# Editing a minibinder against an archaeal GYD domain-containing protein

The binder covers a helix and a neighbouring exposed strand on its target, a GYD domain-containing protein from Archaea. The helix offers leucines mixed with charged and polar side chains, while the strand offers backbone hydrogen bonds. The binder, a 75-residue minibinder, pairs its sixth strand with that edge and lays its fourth and fifth against the helix.

Target sequence: MKTYLSVTFSSEGAPPSEVRDRLMQIGLKAVKGNYDFIYDWGKEPDLEMLLTLADKVHTALKGMDVLFSLETI

Starting binder: PKRVRVFVGGREFTVVIRRERDRYSLYVEDVPPHLEVILRVFDSDLEEGIVYMVVAVKRGSRTSITVFRVNADDQ

Predicted complex (target, then binder):
């Protein structure tokens, strides 16, 4: 199972390269297409694992004026 | 308490935000029985009245999560 991350950048926010670097530090990988990043669980994550990842993303991007959403398929 | 309409997982929900003395609490109204909706407060600023709330919607094996920044104290 994989989680796909979409990020909405602000013109007043941090540069996209800094956002990418912080997300890669927590295990996300950049992708091309309709999503910006992917996380590969290698198994079926439970809801608490998904919420923990969302909390890590929120914490990593706090103060950067960036919004995000996650889709796990 | 404040009612906020949010769009997550292709569906609109009404989330109720209640200010308590030292925190915010959340609940969602009118959830269809085939959906699982989970709410969390990831962060808040009680002085500014700002809440970072997470709405997770699970439909079968698909889970959608969105974070909303909401002014919980405005009218």
């Amino acid at each position: 199972m994989k989680t796909y991350l979409s990020v909405t950048f602000s013109s007043e926010g941090a540069p996209p390269s800094e956002v990418r670097d912080r997300l890669m530090q927590i295990g996300l990988k950049a992708v091309k297409g309709n999503y910006d990043f992917i996380y590969d669980w290698g198994k079926e994550p439970d809801l608490e694992m998904l919420l923990t990842l969302a909390d890590k993303v929120h914490t990593a991007l706090k103060g950067m004026d960036v919004l995000f959403s996650l889709e796990t398929i | 308490p404040k009612r906020v309409r949010v769009f997550v997982g292709g569906r609109e929900f009404t989330v109720v935000i209640r200010r308590e003395r030292d925190r915010y609490s959340l609940y969602v109204e009118d959830v269809p029985p085939h959906l699982e909706v989970i709410l969390r407060v990831f962060d808040s600023d009680l002085e500014e009245g700002i809440v970072y709330m997470v709405v997770a919607v699970k439909r079968g094996s698909r889970t959608s999560i969105t974070v909303f920044r909401v002014n919980a104290d405005d009218q």

All structures and binding effects here come from computation, not measurement. Each step edits the binder, starting from the running best.

## Step 1: Thr63Leu

Thr63, on the binder's sixth strand, rests against the target's Leu50 and pairs backbones with its Thr72. For the Thr63Leu variant, predicted binding deteriorates sharply, and the starting design stays. No reliable bound arrangement emerges, so we can only guess that leucine is too bulky for this end of the pairing.

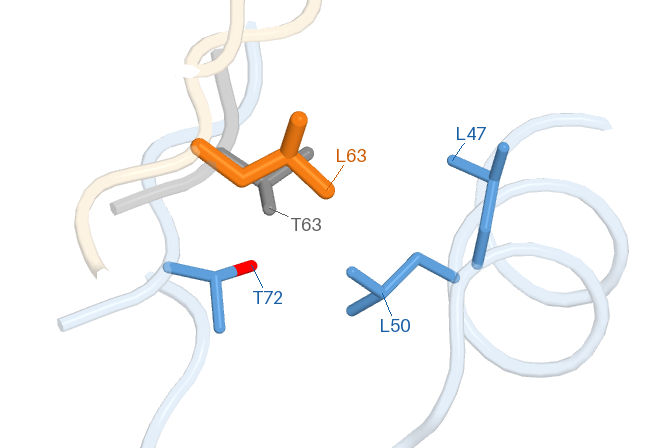
Thr63Leu, with the old side chain gray, the new one orange, and the target's Leu47, Leu50 and Thr72 blue. Dashes in these pictures mark polar contacts in a single prediction; some don't hold up in repeat predictions, and the text doesn't count them.

## Step 2: Ile65Phe

Further along, Ile65 sits against the target's Leu50 and Leu70, pairing backbones with the latter. Once Ile65Phe is made, the modelled interaction is undermined, so isoleucine stays. Phenylalanine keeps those contacts and also reaches the target's Ala54. The contacts alone don't explain the loss, though the ring may crowd the space between helix and strand.

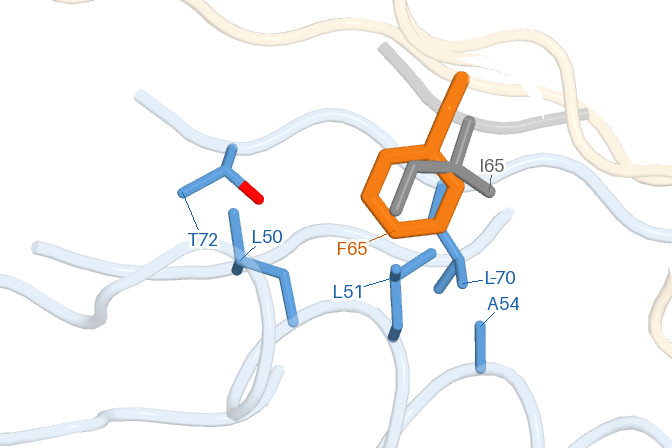
Ile65Phe among the target's Leu50, Ala54 and Leu70.

## Step 3: Leu39Ala + Phe42Leu

On the binder's fourth strand, Leu39 makes no lasting target contact, while Phe42 lies across Ala54, Asp55 and His58 of the target helix. Predicted affinity increases following Leu39Ala + Phe42Leu, and this becomes the running best.

Ala39 also stays off the target, and Leu42 keeps only the His58 contact. Elsewhere, the binder's Glu36 and Ile38 reach the target's Leu47 and Leu51 respectively, and the binder's Asp43 hydrogen-bonds to His58. Removing the ring may let the strand settle, but neither edit can be credited alone.

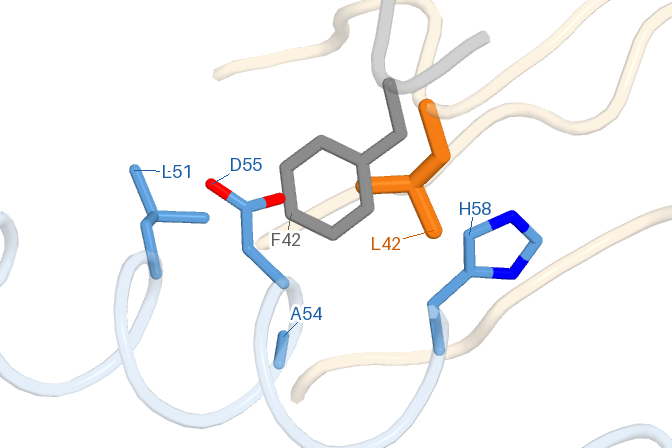
Phe42Leu facing the target's Ala54, Asp55 and His58.

## Step 4: Arg62Glu

Arg62, on the sixth strand, forms a salt bridge with the target's Glu71 and leans on its Ile73. Arg62Glu weakens predicted binding and is dropped. Glutamate only grazes the target's Thr72 and Ile73, and the lost charge pairing is the likely cost.

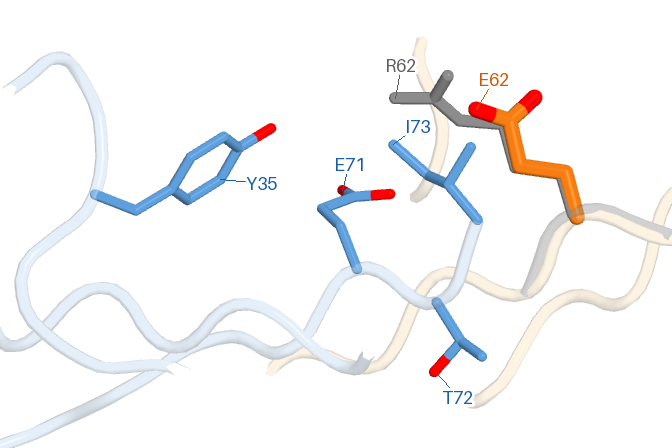
Arg62Glu near the target's Glu71, Thr72 and Ile73.

## Step 5: Arg62Phe

The same arginine, bridged to the target's Glu71, now becomes aromatic. When Arg62Phe is introduced, the modelled complex is much weaker, so arginine remains. The ring keeps contact with the target's Ile73 but cannot form the bridge. That loss fits both substitutions, though it doesn't explain why phenylalanine fares worse.

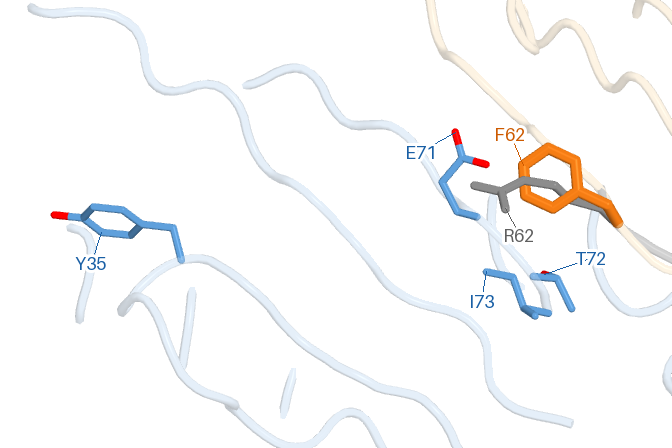
Arg62Phe beside the target's Tyr35, Glu71 and Ile73.

## Step 6: Ile38Val

Ile38, on the fourth strand, touches Leu47 and Leu51 of the target helix. In terms of predicted binding, Ile38Val is an improvement over the running best, and it is carried forward. Valine retains only the Leu47 contact, so the gain has no obvious source. Perhaps the shorter side chain, still beta-branched and suited to a strand, fits more easily.

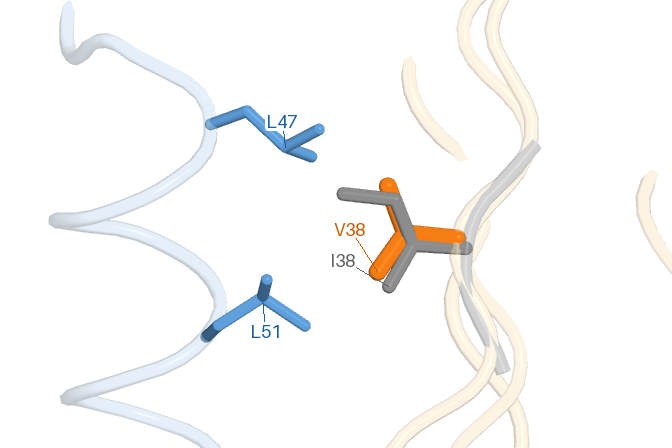
Ile38Val opposite the target's Leu47 and Leu51.

## Step 7: Val67Tyr

Val67, on the sixth strand, meets the target's Phe68 through both packing and backbone hydrogen bonding. For the Val67Tyr variant, binding is predicted to improve, giving a new running best.

Tyrosine keeps these interactions, adds packing against the target's Leu67 and His58, and hydrogen-bonds to that histidine. Spanning strand and helix probably outweighs the contacts that the binder's Glu36 and Val54 lose with the target's Leu47 and Leu51.

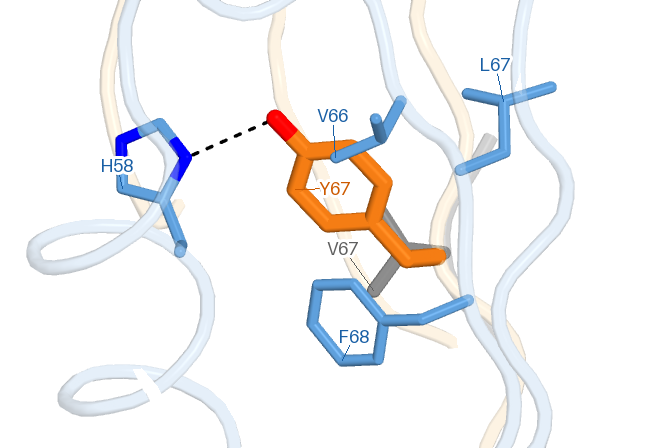
Val67Tyr with the target's His58, Leu67 and Phe68.

## Step 8: Arg59Asp

Arg59, on the fifth strand, has no regular partner on the target. Once Arg59Asp is made, the computed interaction is essentially preserved, and the edit is not kept. Aspartate also stays clear, which probably explains why the charge reversal matters little. The binder's Glu36 regains the target's Leu47 without evident benefit.

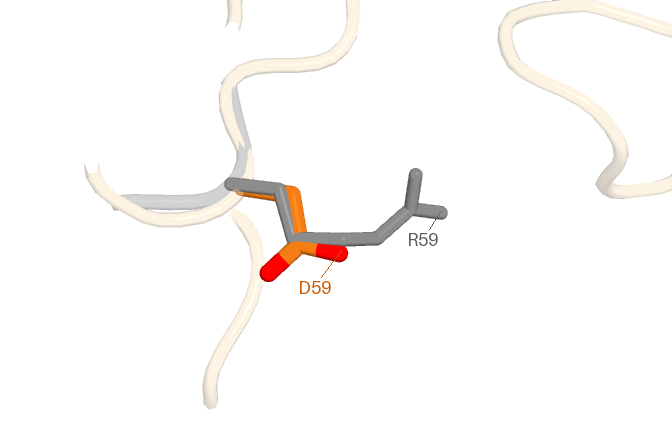
Arg59Asp, with no target residue near enough to draw.

## Step 9: Leu42Arg

In the running best, Leu42 lies against the target's Asp55 and His58. Predicted affinity decreases steeply following Leu42Arg, so leucine stays. Arginine forms a salt bridge with Asp55 but leaves His58, and the binder's Asp43 and Tyr67 both lose their hydrogen bonds to that histidine. The new charge pair seems a poor trade for this network.

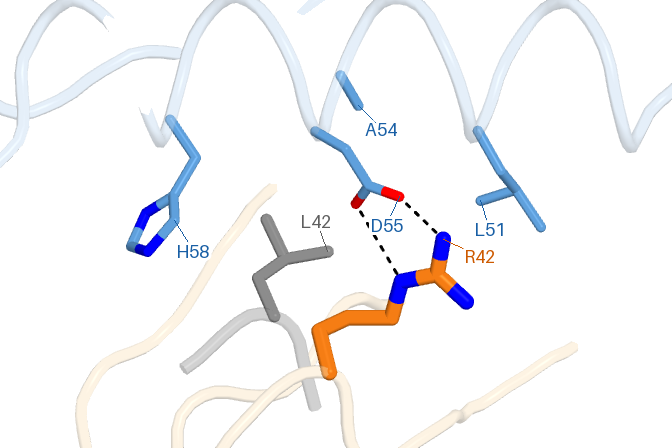
Leu42Arg beside the target's Asp55 and His58.

## Step 10: Ile65His

Here histidine replaces the isoleucine lodged against the target's Leu50 and Leu70. Ile65His greatly weakens predicted binding and is discarded. The binder can no longer be placed with confidence, plausibly because a polar ring is costly to bury between leucines.

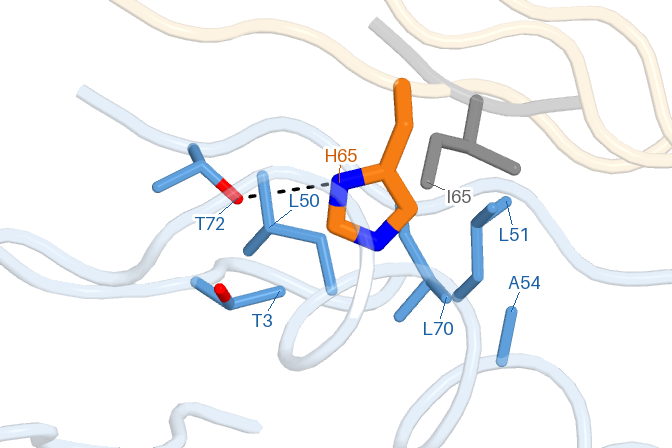
Ile65His among the target's Leu50, Ala54 and Leu70.

## Step 11: Leu42His + Tyr52Asn

Leu42 touches the target's Asp55 and His58, and Tyr52, on the binder's fifth strand, also rests on His58. When Leu42His + Tyr52Asn is introduced, the modelled complex is far weaker, and neither edit is kept.

His42 retains leucine's contacts and hydrogen-bonds to Asp55, but Asn52 loses touch with the target. The binder's Asp43 lets go of His58, and its Tyr67 switches to hydrogen-bonding with the Asp55 backbone. Disruption around the target's histidine is a likely cause, though the edits' shares cannot be separated.

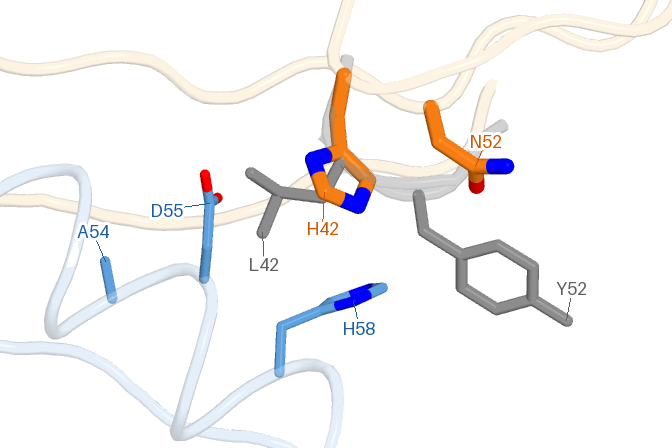
Leu42His + Tyr52Asn around the target's Ala54, Asp55 and His58.

## Step 12: Asp43His + Tyr52Thr

Asp43, on the fourth strand, hydrogen-bonds to the target's His58 and forms a salt bridge with its Lys62. Both it and the binder's Tyr52 press against the histidine. In predicted binding, Asp43His + Tyr52Thr is a long step backward, and the running best stands. No dependable complex emerges. Losing the carboxylate, the tyrosine ring or both could be responsible.

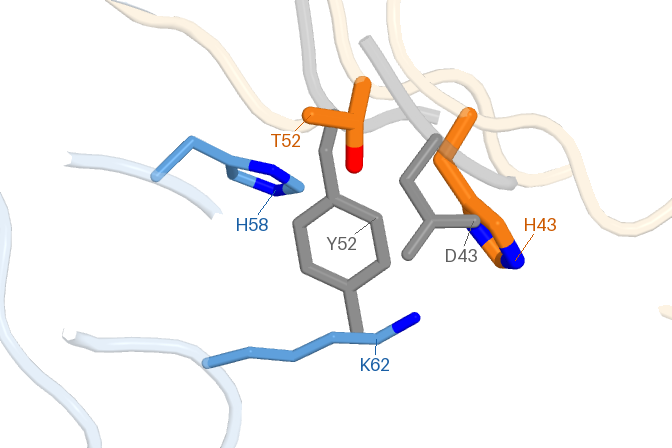
Asp43His + Tyr52Thr near the target's His58 and Lys62.

## Step 13: Arg69Met

Arg69, on the sixth strand, only brushes the target's Leu67. For the Arg69Met variant, predicted binding persists about unchanged, and arginine is retained. Methionine makes the same glancing contact, suggesting that this position contributes little.

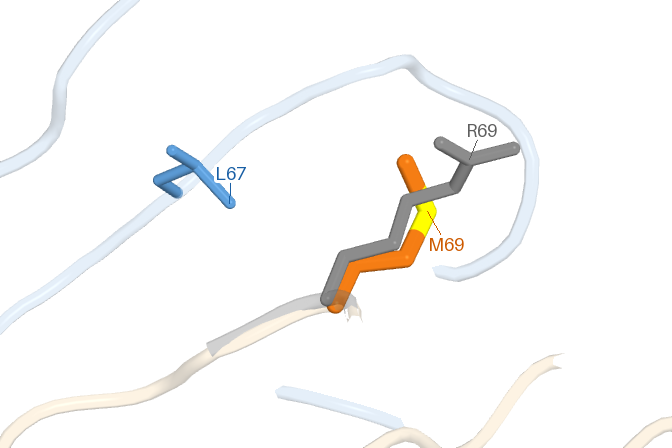
Arg69Met next to the target's Leu67.

## Step 14: Val54Met

The binder's Val54, on the fifth strand, lightly touches the target's Leu51 and Ala54. Once Val54Met is made, the modelled interaction is severely undermined, so valine stays.

Methionine packs against both residues, but the binder's Arg40 shifts its salt bridge from the target's Glu48 to Asp55. The binder's Leu42 loses Asp55, and its Asp43 loses the hydrogen bond to His58. The longer side chain may act as a wedge between sheet and helix.

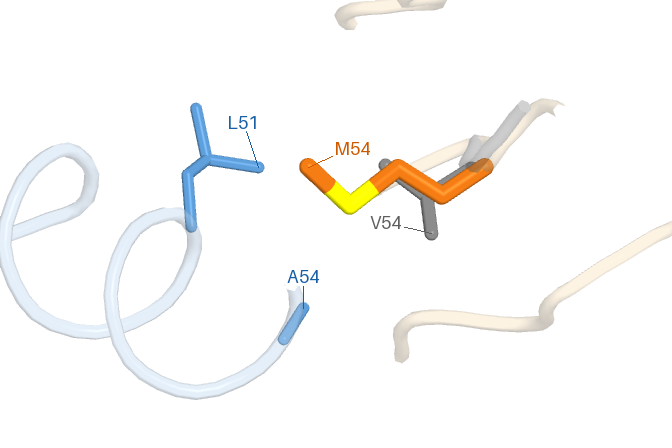
Val54Met facing the target's Leu51 and Ala54.

## Step 15: Asp43Glu + Val54Arg

Asp43 engages the target's His58 and Lys62, while Val54 skims the target's Leu51 and Ala54. Computed affinity falls far below the running best following Asp43Glu + Val54Arg, and the pair is dropped. There is no trustworthy structure to inspect. Arginine may fit poorly against that nonpolar patch, or the longer acid may upset its polar contacts.

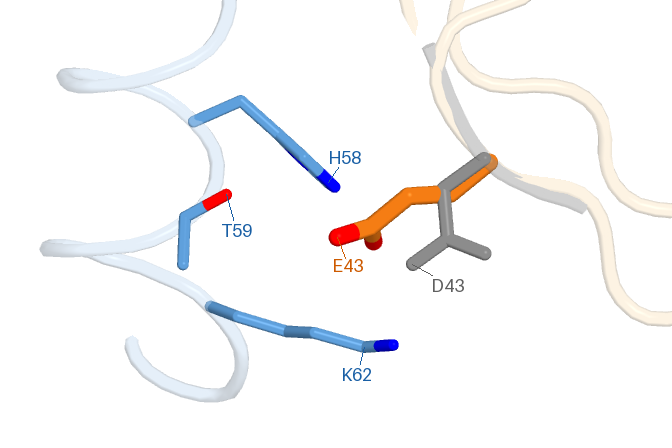
Asp43Glu, with the variant laid onto the earlier design's pose, near the target's His58, Thr59 and Lys62.

## Step 16: Asp43Glu

Now the acid facing the target's His58 and Lys62 is lengthened on its own. Asp43Glu has little effect on predicted binding, and aspartate stays. Glutamate keeps the hydrogen bond and salt bridge and adds packing against Lys62, so either acid seems to serve. This points to Val54Arg as the damaging edit in the previous step.

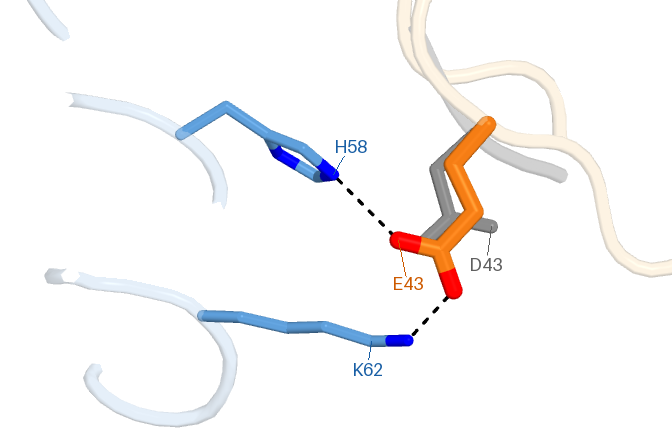
Asp43Glu with the target's His58 and Lys62.

## Step 17: Leu42Gln + Ile65Ser

Leu42 covers the target's Asp55 and His58, and Ile65 covers its Leu50 and Leu70. When Leu42Gln + Ile65Ser is introduced, the predicted complex is much weaker, and both edits are dropped. The binder finds no convincing placement. Making both side chains polar probably strips away hydrophobic packing, but neither edit is tested alone.

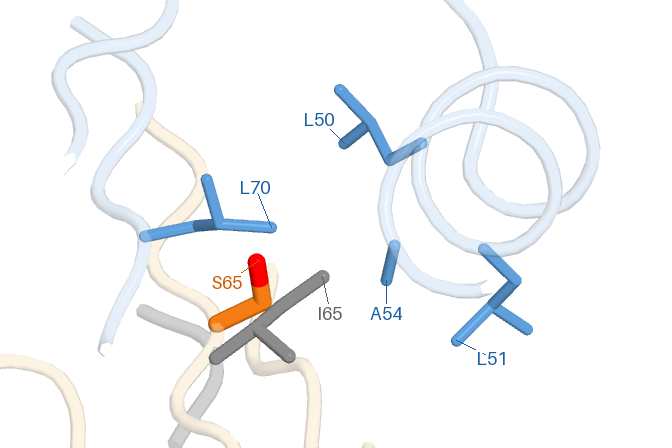
Ile65Ser among the target's Leu50, Ala54 and Leu70.

## The resulting design

The overall best carries Ile38Val + Leu39Ala + Phe42Leu + Val67Tyr. It is predicted to bind far better than the start, and its interface is modelled with confidence.

Final binder: PKRVRVFVGGREFTVVIRRERDRYSLYVEDVPPHLEVVARVLDSDLEEGIVYMVVAVKRGSRTSITYFRVNADDQ

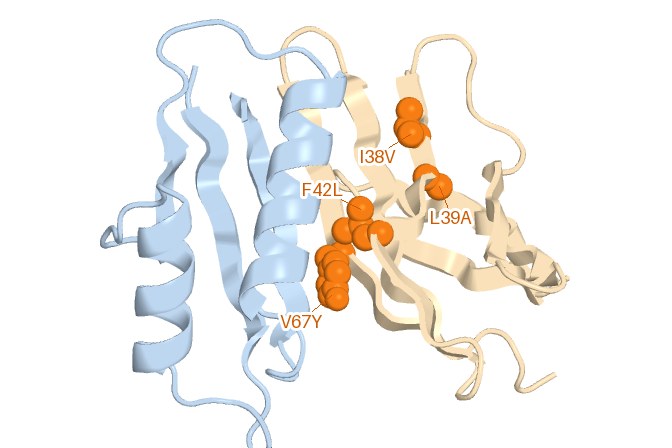
The whole final complex, with the target pale blue, the binder pale orange, and side chains that differ from the start as orange spheres.

## What this target wants from a binder

The predictions favor a binder strand paired with the backbone of the target's Phe68, Leu70 and Thr72. Along it, they prefer a small threonine at 63, an aliphatic isoleucine at 65, and a tyrosine at 67 that reaches the helix. Arginine is preferred at 62, although its bridge to the target's Glu71 is not among the final model's main contacts.

Around the target's His58, they favor the binder's Leu42, Tyr52 and Tyr67, with either acid at 43 also engaging the target's Lys62. Compact valines suit binder positions 38 and 54, and the binder's Arg40, never edited, pairs with the target's Glu48. Binder positions 59 and 69 tolerate the edits tried.

The predictions argue against extra bulk at binder positions 54, 63 and 65, polar side chains at 65, and edits that buy a new contact at the expense of the hydrogen bonds to the target's His58.